# A nanobody against a Gallionellaceae tyrosine phosphatase domain

The target was a tyrosine-specific protein phosphatase domain-containing protein from Gallionellaceae, possibly a single domain of it: MPLKNVMFTGREQAESRHGWPDWAIISITEPDYYPANLQPGWHSVLRLEFDDIVETRDPYVLFTHQQARVIIEFVRECHIRSCEGILVHCKAGVSRSAAVAKWISEKHHLAFPAGYDLYNRHVYAVLRDEYMLG

The starting binder was a nanobody (VHH) of 121 residues: QVQLVESGGGLVQAGGSLRLSCAASGRLGSVFWVGWFRQAPGKEREFVAVVDGLTGSTDYAHSVKGRFTISRDNAKNTVYLQMNSLKPEDTAVYYCAVFGLDSELQQLHYWGQGTQVTVSS

In silico complex, binder last:
Amino acid sequence: MPLKNVMFTGREQAESRHGWPDWAIISITEPDYYPANLQPGWHSVLRLEFDDIVETRDPYVLFTHQQARVIIEFVRECHIRSCEGILVHCKAGVSRSAAVAKWISEKHHLAFPAGYDLYNRHVYAVLRDEYMLG
Amino acid sequence: QVQLVESGGGLVQAGGSLRLSCAASGRLGSVFWVGWFRQAPGKEREFVAVVDGLTGSTDYAHSVKGRFTISRDNAKNTVYLQMNSLKPEDTAVYYCAVFGLDSELQQLHYWGQGTQVTVSS
Repeated sequence: MPLKNVMFTGREQAESRHGWPDWAIISITEPDYYPANLQPGWHSVLRLEFDDIVETRDPYVLFTHQQARVIIEFVRECHIRSCEGILVHCKAGVSRSAAVAKWISEKHHLAFPAGYDLYNRHVYAVLRDEYMLG
Repeated sequence: QVQLVESGGGLVQAGGSLRLSCAASGRLGSVFWVGWFRQAPGKEREFVAVVDGLTGSTDYAHSVKGRFTISRDNAKNTVYLQMNSLKPEDTAVYYCAVFGLDSELQQLHYWGQGTQVTVSS
């Protein structure tokens, strides 16, 4: 059964929800922050750490092709295991999580907010480029 | 539908203050965030400040942290941006935006029409 849904939100919105047994979660945090305090019950959890930047800027951590490969494999596993949906969160739910959700929505032909253009351009581009190579 | 109307922009000297307001009408099923964004001539629109729709926690762009404060008045369905210690670099059109779920549980976002802030040196 294919993925049916993808959503993105902020850290505190994600932390306030009980895990949805048929939904996976991708948790994006800054490298120097505590891991998100996710409630139990999510189908599967992927945790990544990178900052909301679009080019190298000291001391921030830019999203990498290796992290993109990790996301791509995680989403493939969710699809194989018949996850109903994926929730992606970052700190504010504006930029990083939107980029990942946009890529997932395009890959799996899912709804994405029309005209939403606030996503991190670098994260999206690296995911797109890494998927095309692999 | 949600409609957002910004007000409070204008011309101010460097070091001055302005308070922007964003009044919302209409309905979302639930609100994920409300925020302020700005676009200076020749630049891409950039994040300024956001408040979480559930908890009220705030976050700010590095360039405005300590100078700008986002707040909300749920009774008036209004979000504010208090801008202090304004610099010429803060000159831009400021937009309010909201992101959340509609009554059919689709993720949607809405923009205001913008309000001009001009900071003279």

The site on the target included a strand carrying Met7, Phe8 and Thr9, a helix bearing Glu12 and Gln13, and loops spanning Lys91 to Val94 and Pro113 to Leu118. The binder's CDR1 and CDR2 met the helix, while CDR3 lay across the strand and the second of these loops. Numbering runs sequentially along each chain and follows no antibody scheme. All structures and binding effects here were predicted by computation, and none was measured.

## CDR3 and the Tyr116 loop

The first substitution, F99L, replaced a CDR3 phenylalanine that packed against the target's Phe8, Pro113 and Tyr116. It was predicted to improve binding, and the variant became the current lead. Leu99 kept Phe8 and Pro113 but not Tyr116. Elsewhere in the binder, Leu105 gained a backbone hydrogen bond to the target's Asn5, Leu101 left Met7, and Asp52 no longer lay close to the like-charged Glu12. A smaller hydrophobic side chain may have let CDR3 settle more comfortably.

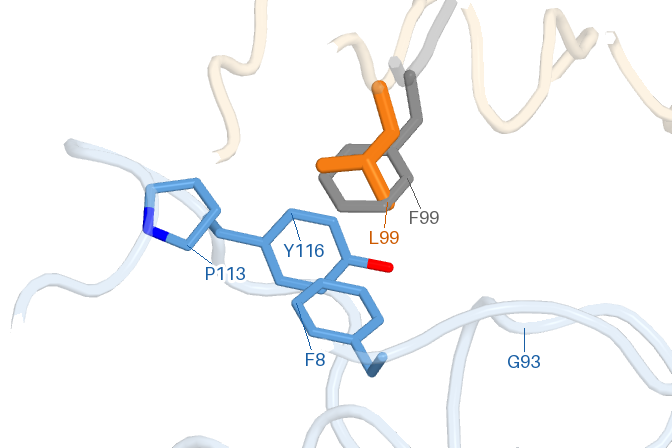
F99L beside Phe8, Pro113 and Tyr116, with the old side chain gray, the new one orange and target residues blue. Here and below, any dashes link polar atoms that lie close in one sampled model; some don't hold up in repeat predictions, and the text doesn't count them.

H109F changed a CDR3 histidine that, in the current lead, rested on the target's Tyr116. Predicted affinity increased, and the substitution was carried forward. Phe109 covered Gly115, Tyr116 and Leu118. Glycine leaves its backbone open to a flat ring, and its neighbours offer nonpolar surface, so phenylalanine probably suited this patch better than the more polar histidine.

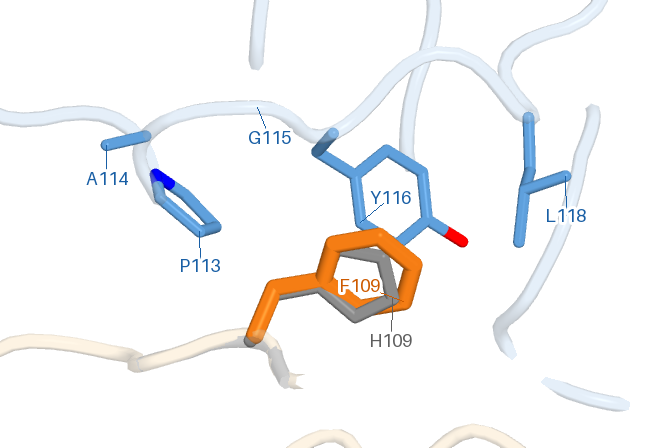
H109F with the target's Gly115, Tyr116 and Leu118.

## The helix at Glu12 and Gln13

In CDR2, T55K replaced a threonine that packed on the target's Glu12 and hydrogen-bonded to it. Predicted binding was essentially unchanged, and the lead stood. Lys55 kept the packing but lost the hydrogen bond and formed no salt bridge. Placing a flexible, positively charged side chain near an acid does not ensure that they pair.

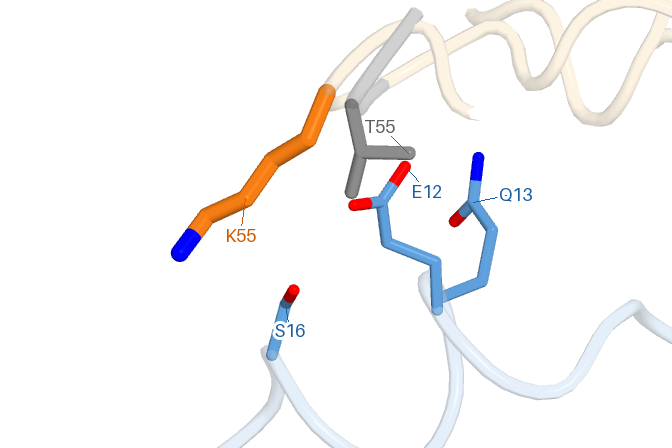
T55K beside the target's Glu12, Gln13 and Ser16.

The CDR1 residue altered by F32N packed on the target's Thr9 and made a backbone hydrogen bond to Gln13. This variant scored level with the current lead in the model and was not kept. Asn32 preserved the backbone bond and traded the Thr9 packing for another hydrogen bond to Gln13, suggesting that the ring was dispensable.

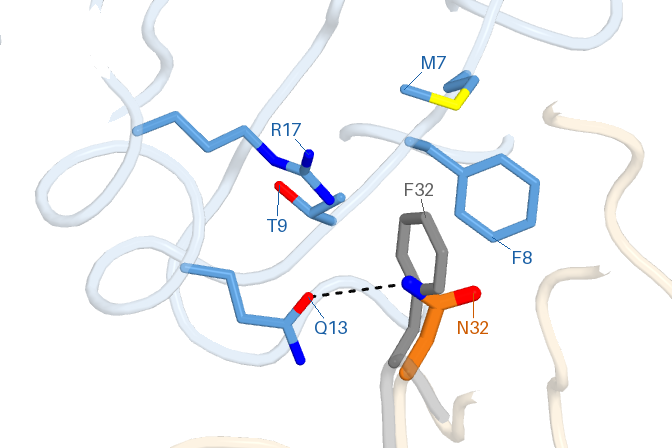
F32N near the target's Met7, Thr9 and Gln13.

## CDR2 and CDR3 across the site

S57N and F109W came together. The binder's Ser57 had hydrogen-bonded to Glu12, and Phe109 had covered Gly115, Tyr116 and Leu118. By the model, the variant was far less likely to bind, and it was discarded. No reliable binding arrangement emerged from which to read contacts. Tryptophan may have been too bulky for the patch, but its effect could not be separated from that of Asn57.

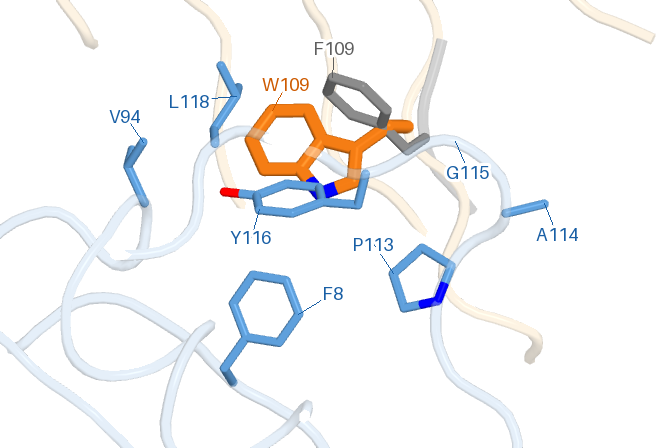
F109W near the target's Gly115, Tyr116 and Leu118, with the variant laid onto the earlier design's pose.

Another variant paired V50M, at a CDR2 valine that grazed the target's Ala92 and Val94, with F109Y, at the ring lying on Gly115, Tyr116 and Leu118. Predicted binding was sharply reduced, so the lead was retained. Tyr109 kept those partners and Met50 brushed only Ala92, but the binder's Asp59, Leu99 and Trp111 lost their packing on Lys91, Tyr116 and Leu118, respectively. Together, the larger side chains may have disturbed the seating of the binder.

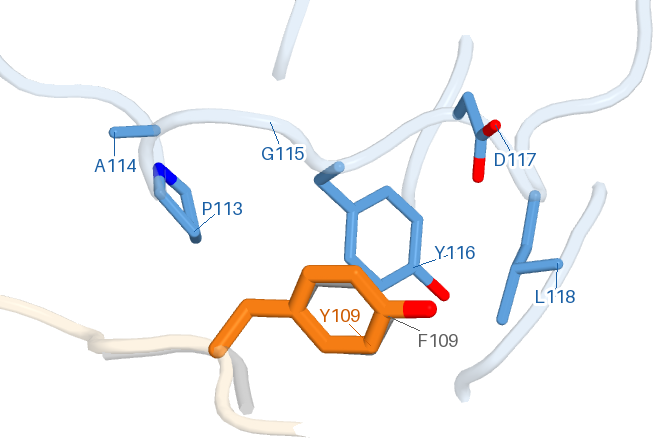
F109Y beside the target's Gly115, Tyr116, Asp117 and Leu118.

Q106S and L108G shortened CDR3 side chains that made only glancing contact, Gln106 with the target's Asn5 and Ala111, and Leu108 with Pro113. Predicted affinity hardly moved, and neither substitution was adopted. Ser106 still skimmed Ala111, and Gly108 stayed near Pro113. The original side chains apparently contributed little from the rim of the interface.

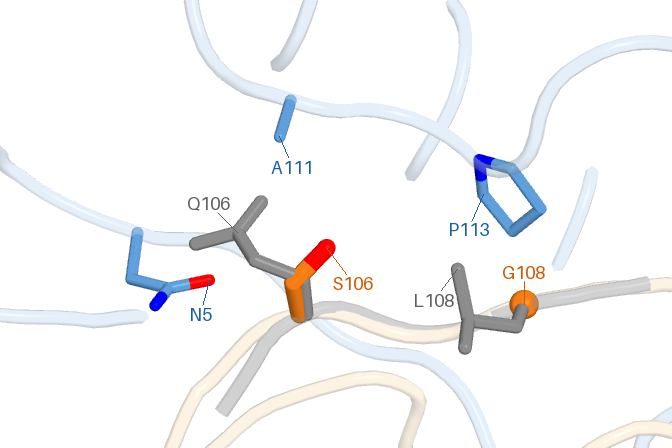
Q106S and L108G with the target's Asn5, Ala111 and Pro113.

## CDR1, CDR3 and the Met7 strand

F32Y was combined with L101F. The binder's Phe32 had packed on Thr9 and bonded through its backbone to Gln13, while Leu101 had lightly touched Met7. The pair was predicted to impair binding and was dropped. Tyr32 spread over Met7, Thr9 and Gln13, but Phe101 found no stable partner. The binder's Leu105 gained packing on Met7 and Trp20 while losing its backbone bond to Asn5. Added bulk may have rearranged CDR3, and the extra contacts did not compensate.

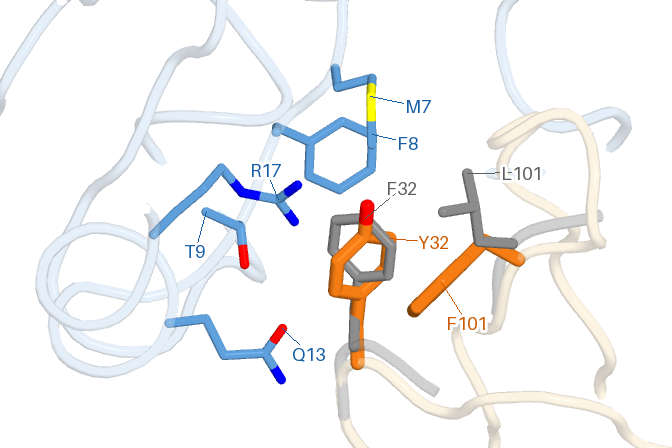
F32Y and L101F around the target's Met7, Thr9 and Gln13.

F32Q and V50M replaced, respectively, the ring on the target's Thr9 and the valine at the edge of Ala92 and Val94. The model scored this variant about even with the current lead, which stayed in place. Gln32 held the backbone bond to Gln13 without the Thr9 packing, and Met50 grazed Ala92. The binder's Asp59 lost both its packing and its salt bridge with Lys91. Methionine at position 50 could therefore be tolerated in some company, and that salt bridge seemed expendable.

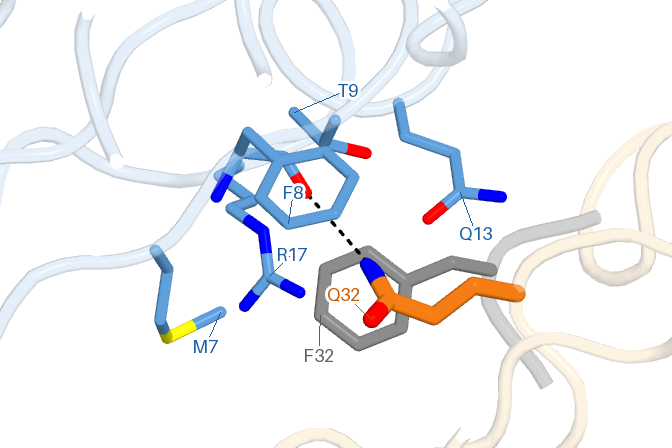
F32Q near the target's Met7, Thr9 and Gln13.

L105S altered the CDR3 residue whose backbone hydrogen-bonded to the target's Asn5. Predicted binding was unaffected, and the lead kept its leucine. Ser105 made the same bond, consistent with a contact that needed the main chain rather than a particular side chain.

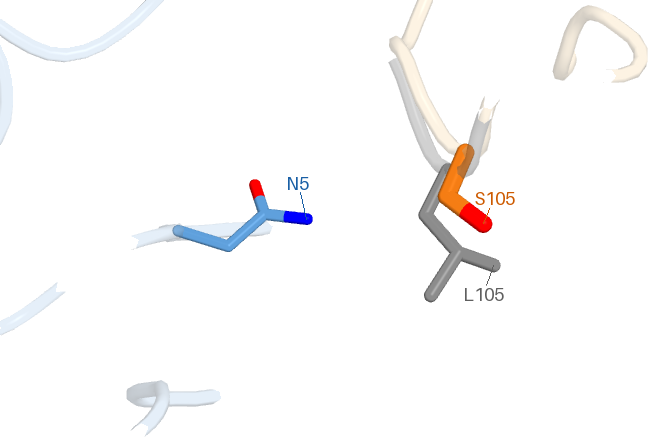
L105S beside the target's Asn5.

The next variant carried F32L and L108D. The binder's Phe32 had contacted Thr9 and, through its backbone, Gln13; Leu108 had scarcely reached Pro113. Predicted affinity increased, and this variant became the current lead. Leu32 retained only the backbone bond, and Asp108 remained marginal, but the binder's Leu101 and Leu105 now both packed on Met7. Closer hydrophobic cover of that methionine may explain the gain, although neither substitution could be credited alone.

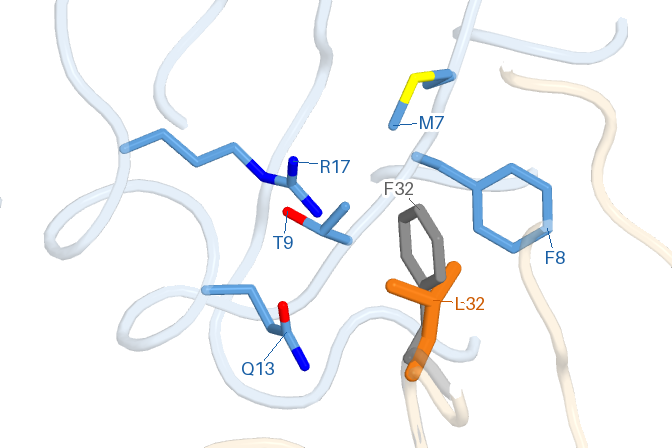
F32L with the target's Met7, Thr9 and Gln13.

## The binder's loops against the helix and loop surfaces

F109S removed the ring that lay over the target's Gly115, Tyr116 and Leu118. The variant scored far below the current lead in the model and was rejected. Ser109 made no lasting contact, and the binder shifted on the target: Leu99 came away from Pro113 and Tyr116, and Leu101 from Met7. The ring had probably anchored CDR3 as a whole, a role that a small polar side chain could not fill.

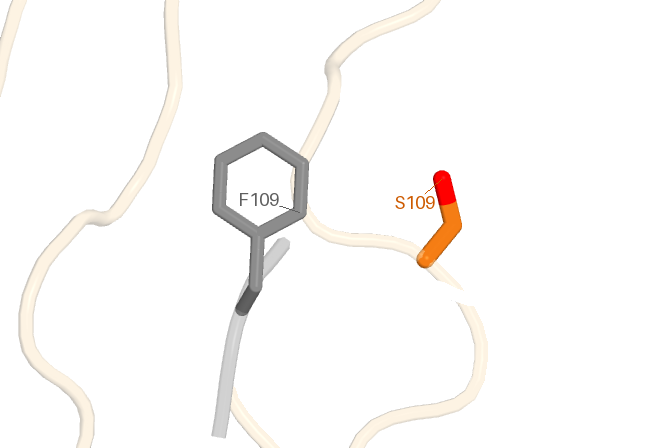
F109S, with the old binder laid onto the new pose and no target residue near enough to draw.

L32P changed the CDR1 leucine whose backbone bonded to the target's Gln13. Predicted binding was greatly reduced, and Leu32 stayed. Pro32 still made that bond, so the contacts did not explain the loss. Proline restricts backbone angles and lacks an amide hydrogen, and it may have strained a loop that had accepted several other residues here.

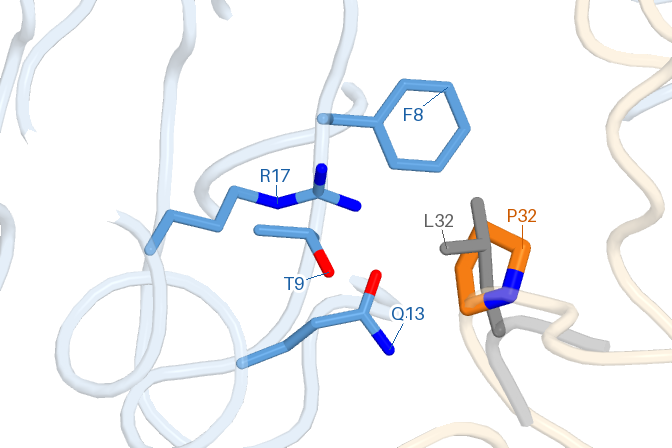
L32P near the target's Phe8, Thr9 and Gln13.

D52E and S57N were both in CDR2. Asp52 had packed on the target's Gln13, close to the like charge of Glu12, and Ser57 had hydrogen-bonded to Glu12. This variant was less likely to bind, by the model, and was set aside. Glu52 kept the same neighbours and Asn57 added packing on Glu12, while the binder's Leu105 lost its bond to Asn5. Crowding or repulsion near Glu12 was a possible cause, but the contacts gave no clear answer.

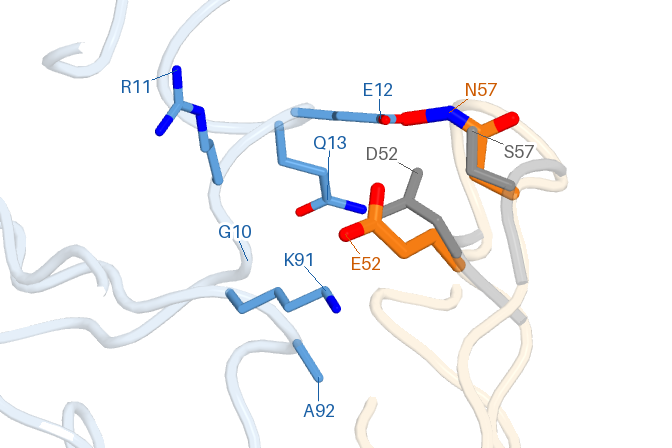
D52E and S57N around the target's Glu12, Gln13 and Lys91.

F109Y was then made alone, adding a hydroxyl to the ring on the target's Gly115, Tyr116 and Leu118. Predicted affinity stayed about the same, and Phe109 was retained. Tyr109 preserved the packing and hydrogen-bonded to Asp117, while the binder's Leu105 again lost its bond to Asn5. Tyrosine thus fitted this lead, suggesting that the earlier loss with V50M depended on the combination or on the earlier background.

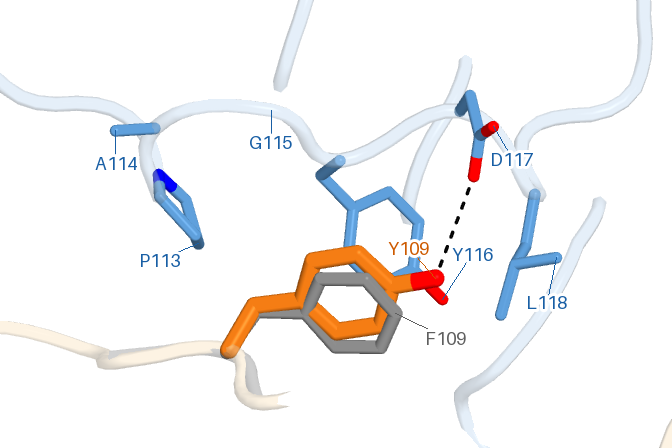
F109Y alone, with the target's Gly115, Tyr116, Asp117 and Leu118.

L32P was also paired with Q107F. The binder's Leu32 had bonded through its backbone to Gln13, while Gln107 had packed on Met7, Phe8 and Pro113 and hydrogen-bonded to the Phe8 backbone. The pair was predicted to impair binding severely and was not taken up. Pro32 kept its bond. Phe107 held Met7 and Pro113 but lost Phe8, having no side-chain group to replace the amide, and Leu101 and Leu105 lost Met7 and Asn5, respectively. Because proline alone had caused a large predicted loss, the cost of Q107F remained uncertain.

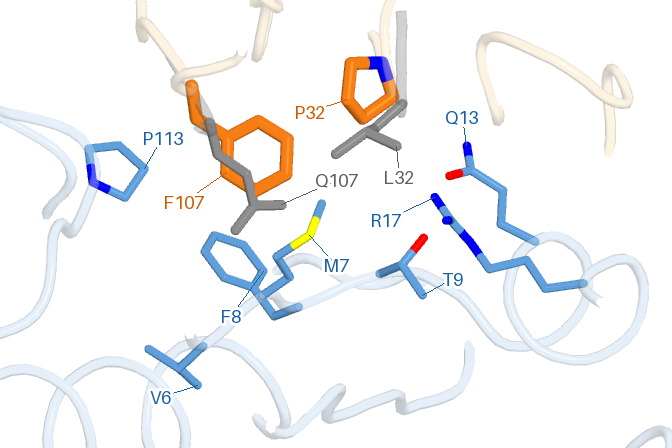
Q107F and L32P with the target's Met7, Phe8, Gln13 and Pro113.

D59G removed a CDR2 side chain that packed on the target's Lys91 and formed a salt bridge with it. Predicted binding was unchanged, and the lead remained as it was. Gly59 had no persistent contact with the target. The ion pair may have been worth little because water competes well for charged groups.

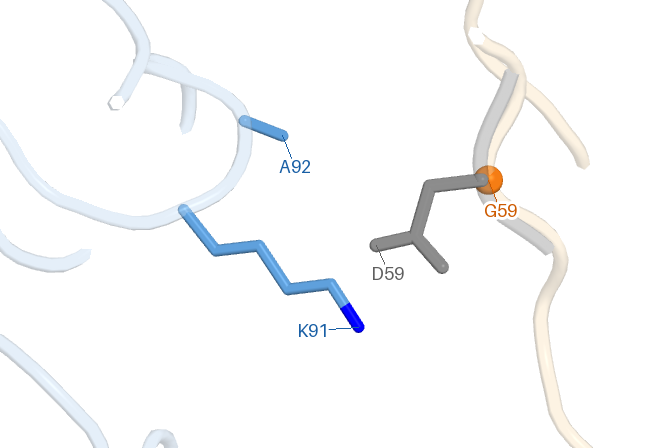
D59G beside the target's Lys91 and Ala92.

## The interface as a whole

The best design carried F32L, F99L, L108D and H109F: QVQLVESGGGLVQAGGSLRLSCAASGRLGSVLWVGWFRQAPGKEREFVAVVDGLTGSTDYAHSVKGRFTISRDNAKNTVYLQMNSLKPEDTAVYYCAVLGLDSELQQDFYWGQGTQVTVSS

Its predicted binding was far better than that of the starting nanobody, and its interface was modelled with confidence. Leu99 touched the target's Tyr116 again, Leu105 packed on Met7, Trp20 and Trp23, and the framework residue Arg45 formed a salt bridge with the target's Asp117.

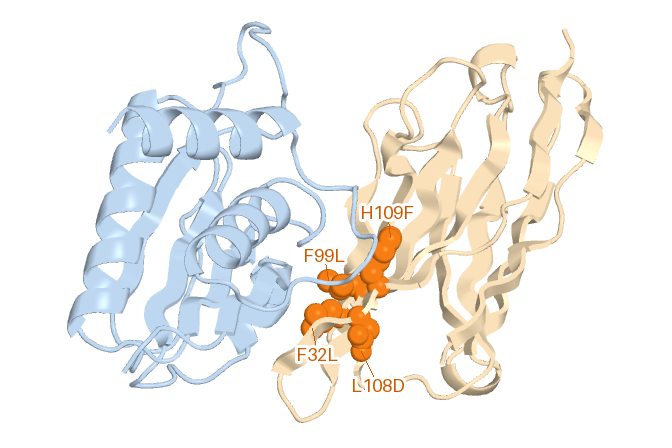
The final complex, with the target pale blue, the binder pale orange and side chains that differ from the start as orange spheres.

For this target, the predictions favored nonpolar cover of the Pro113 to Leu118 loop and the Met7 strand. Binder position 109 needed an aromatic ring on Gly115, Tyr116 and Leu118: phenylalanine did better than histidine, and tyrosine could match it. Position 99 favored leucine over phenylalanine. Leu101 and Leu105 covered Met7, Gln107 bonded to the Phe8 backbone, and Trp33 and Phe37 packed on Val94 and Leu118, although the value of these side chains was not established individually.

The polar contacts in CDR2 appeared more forgiving, since positions 55 and 59 could give up a hydrogen bond or salt bridge at little predicted cost. Position 32 accepted varied side chains while keeping its backbone bond to Gln13. The predictions argued most clearly against proline at 32 and serine at 109. With less certainty, because the substitutions came in pairs, they also disfavored tryptophan at 109, joint enlargement of 32 and 101 or of 50 and 109, and larger side chains at 52 and 57 beside the target's Glu12.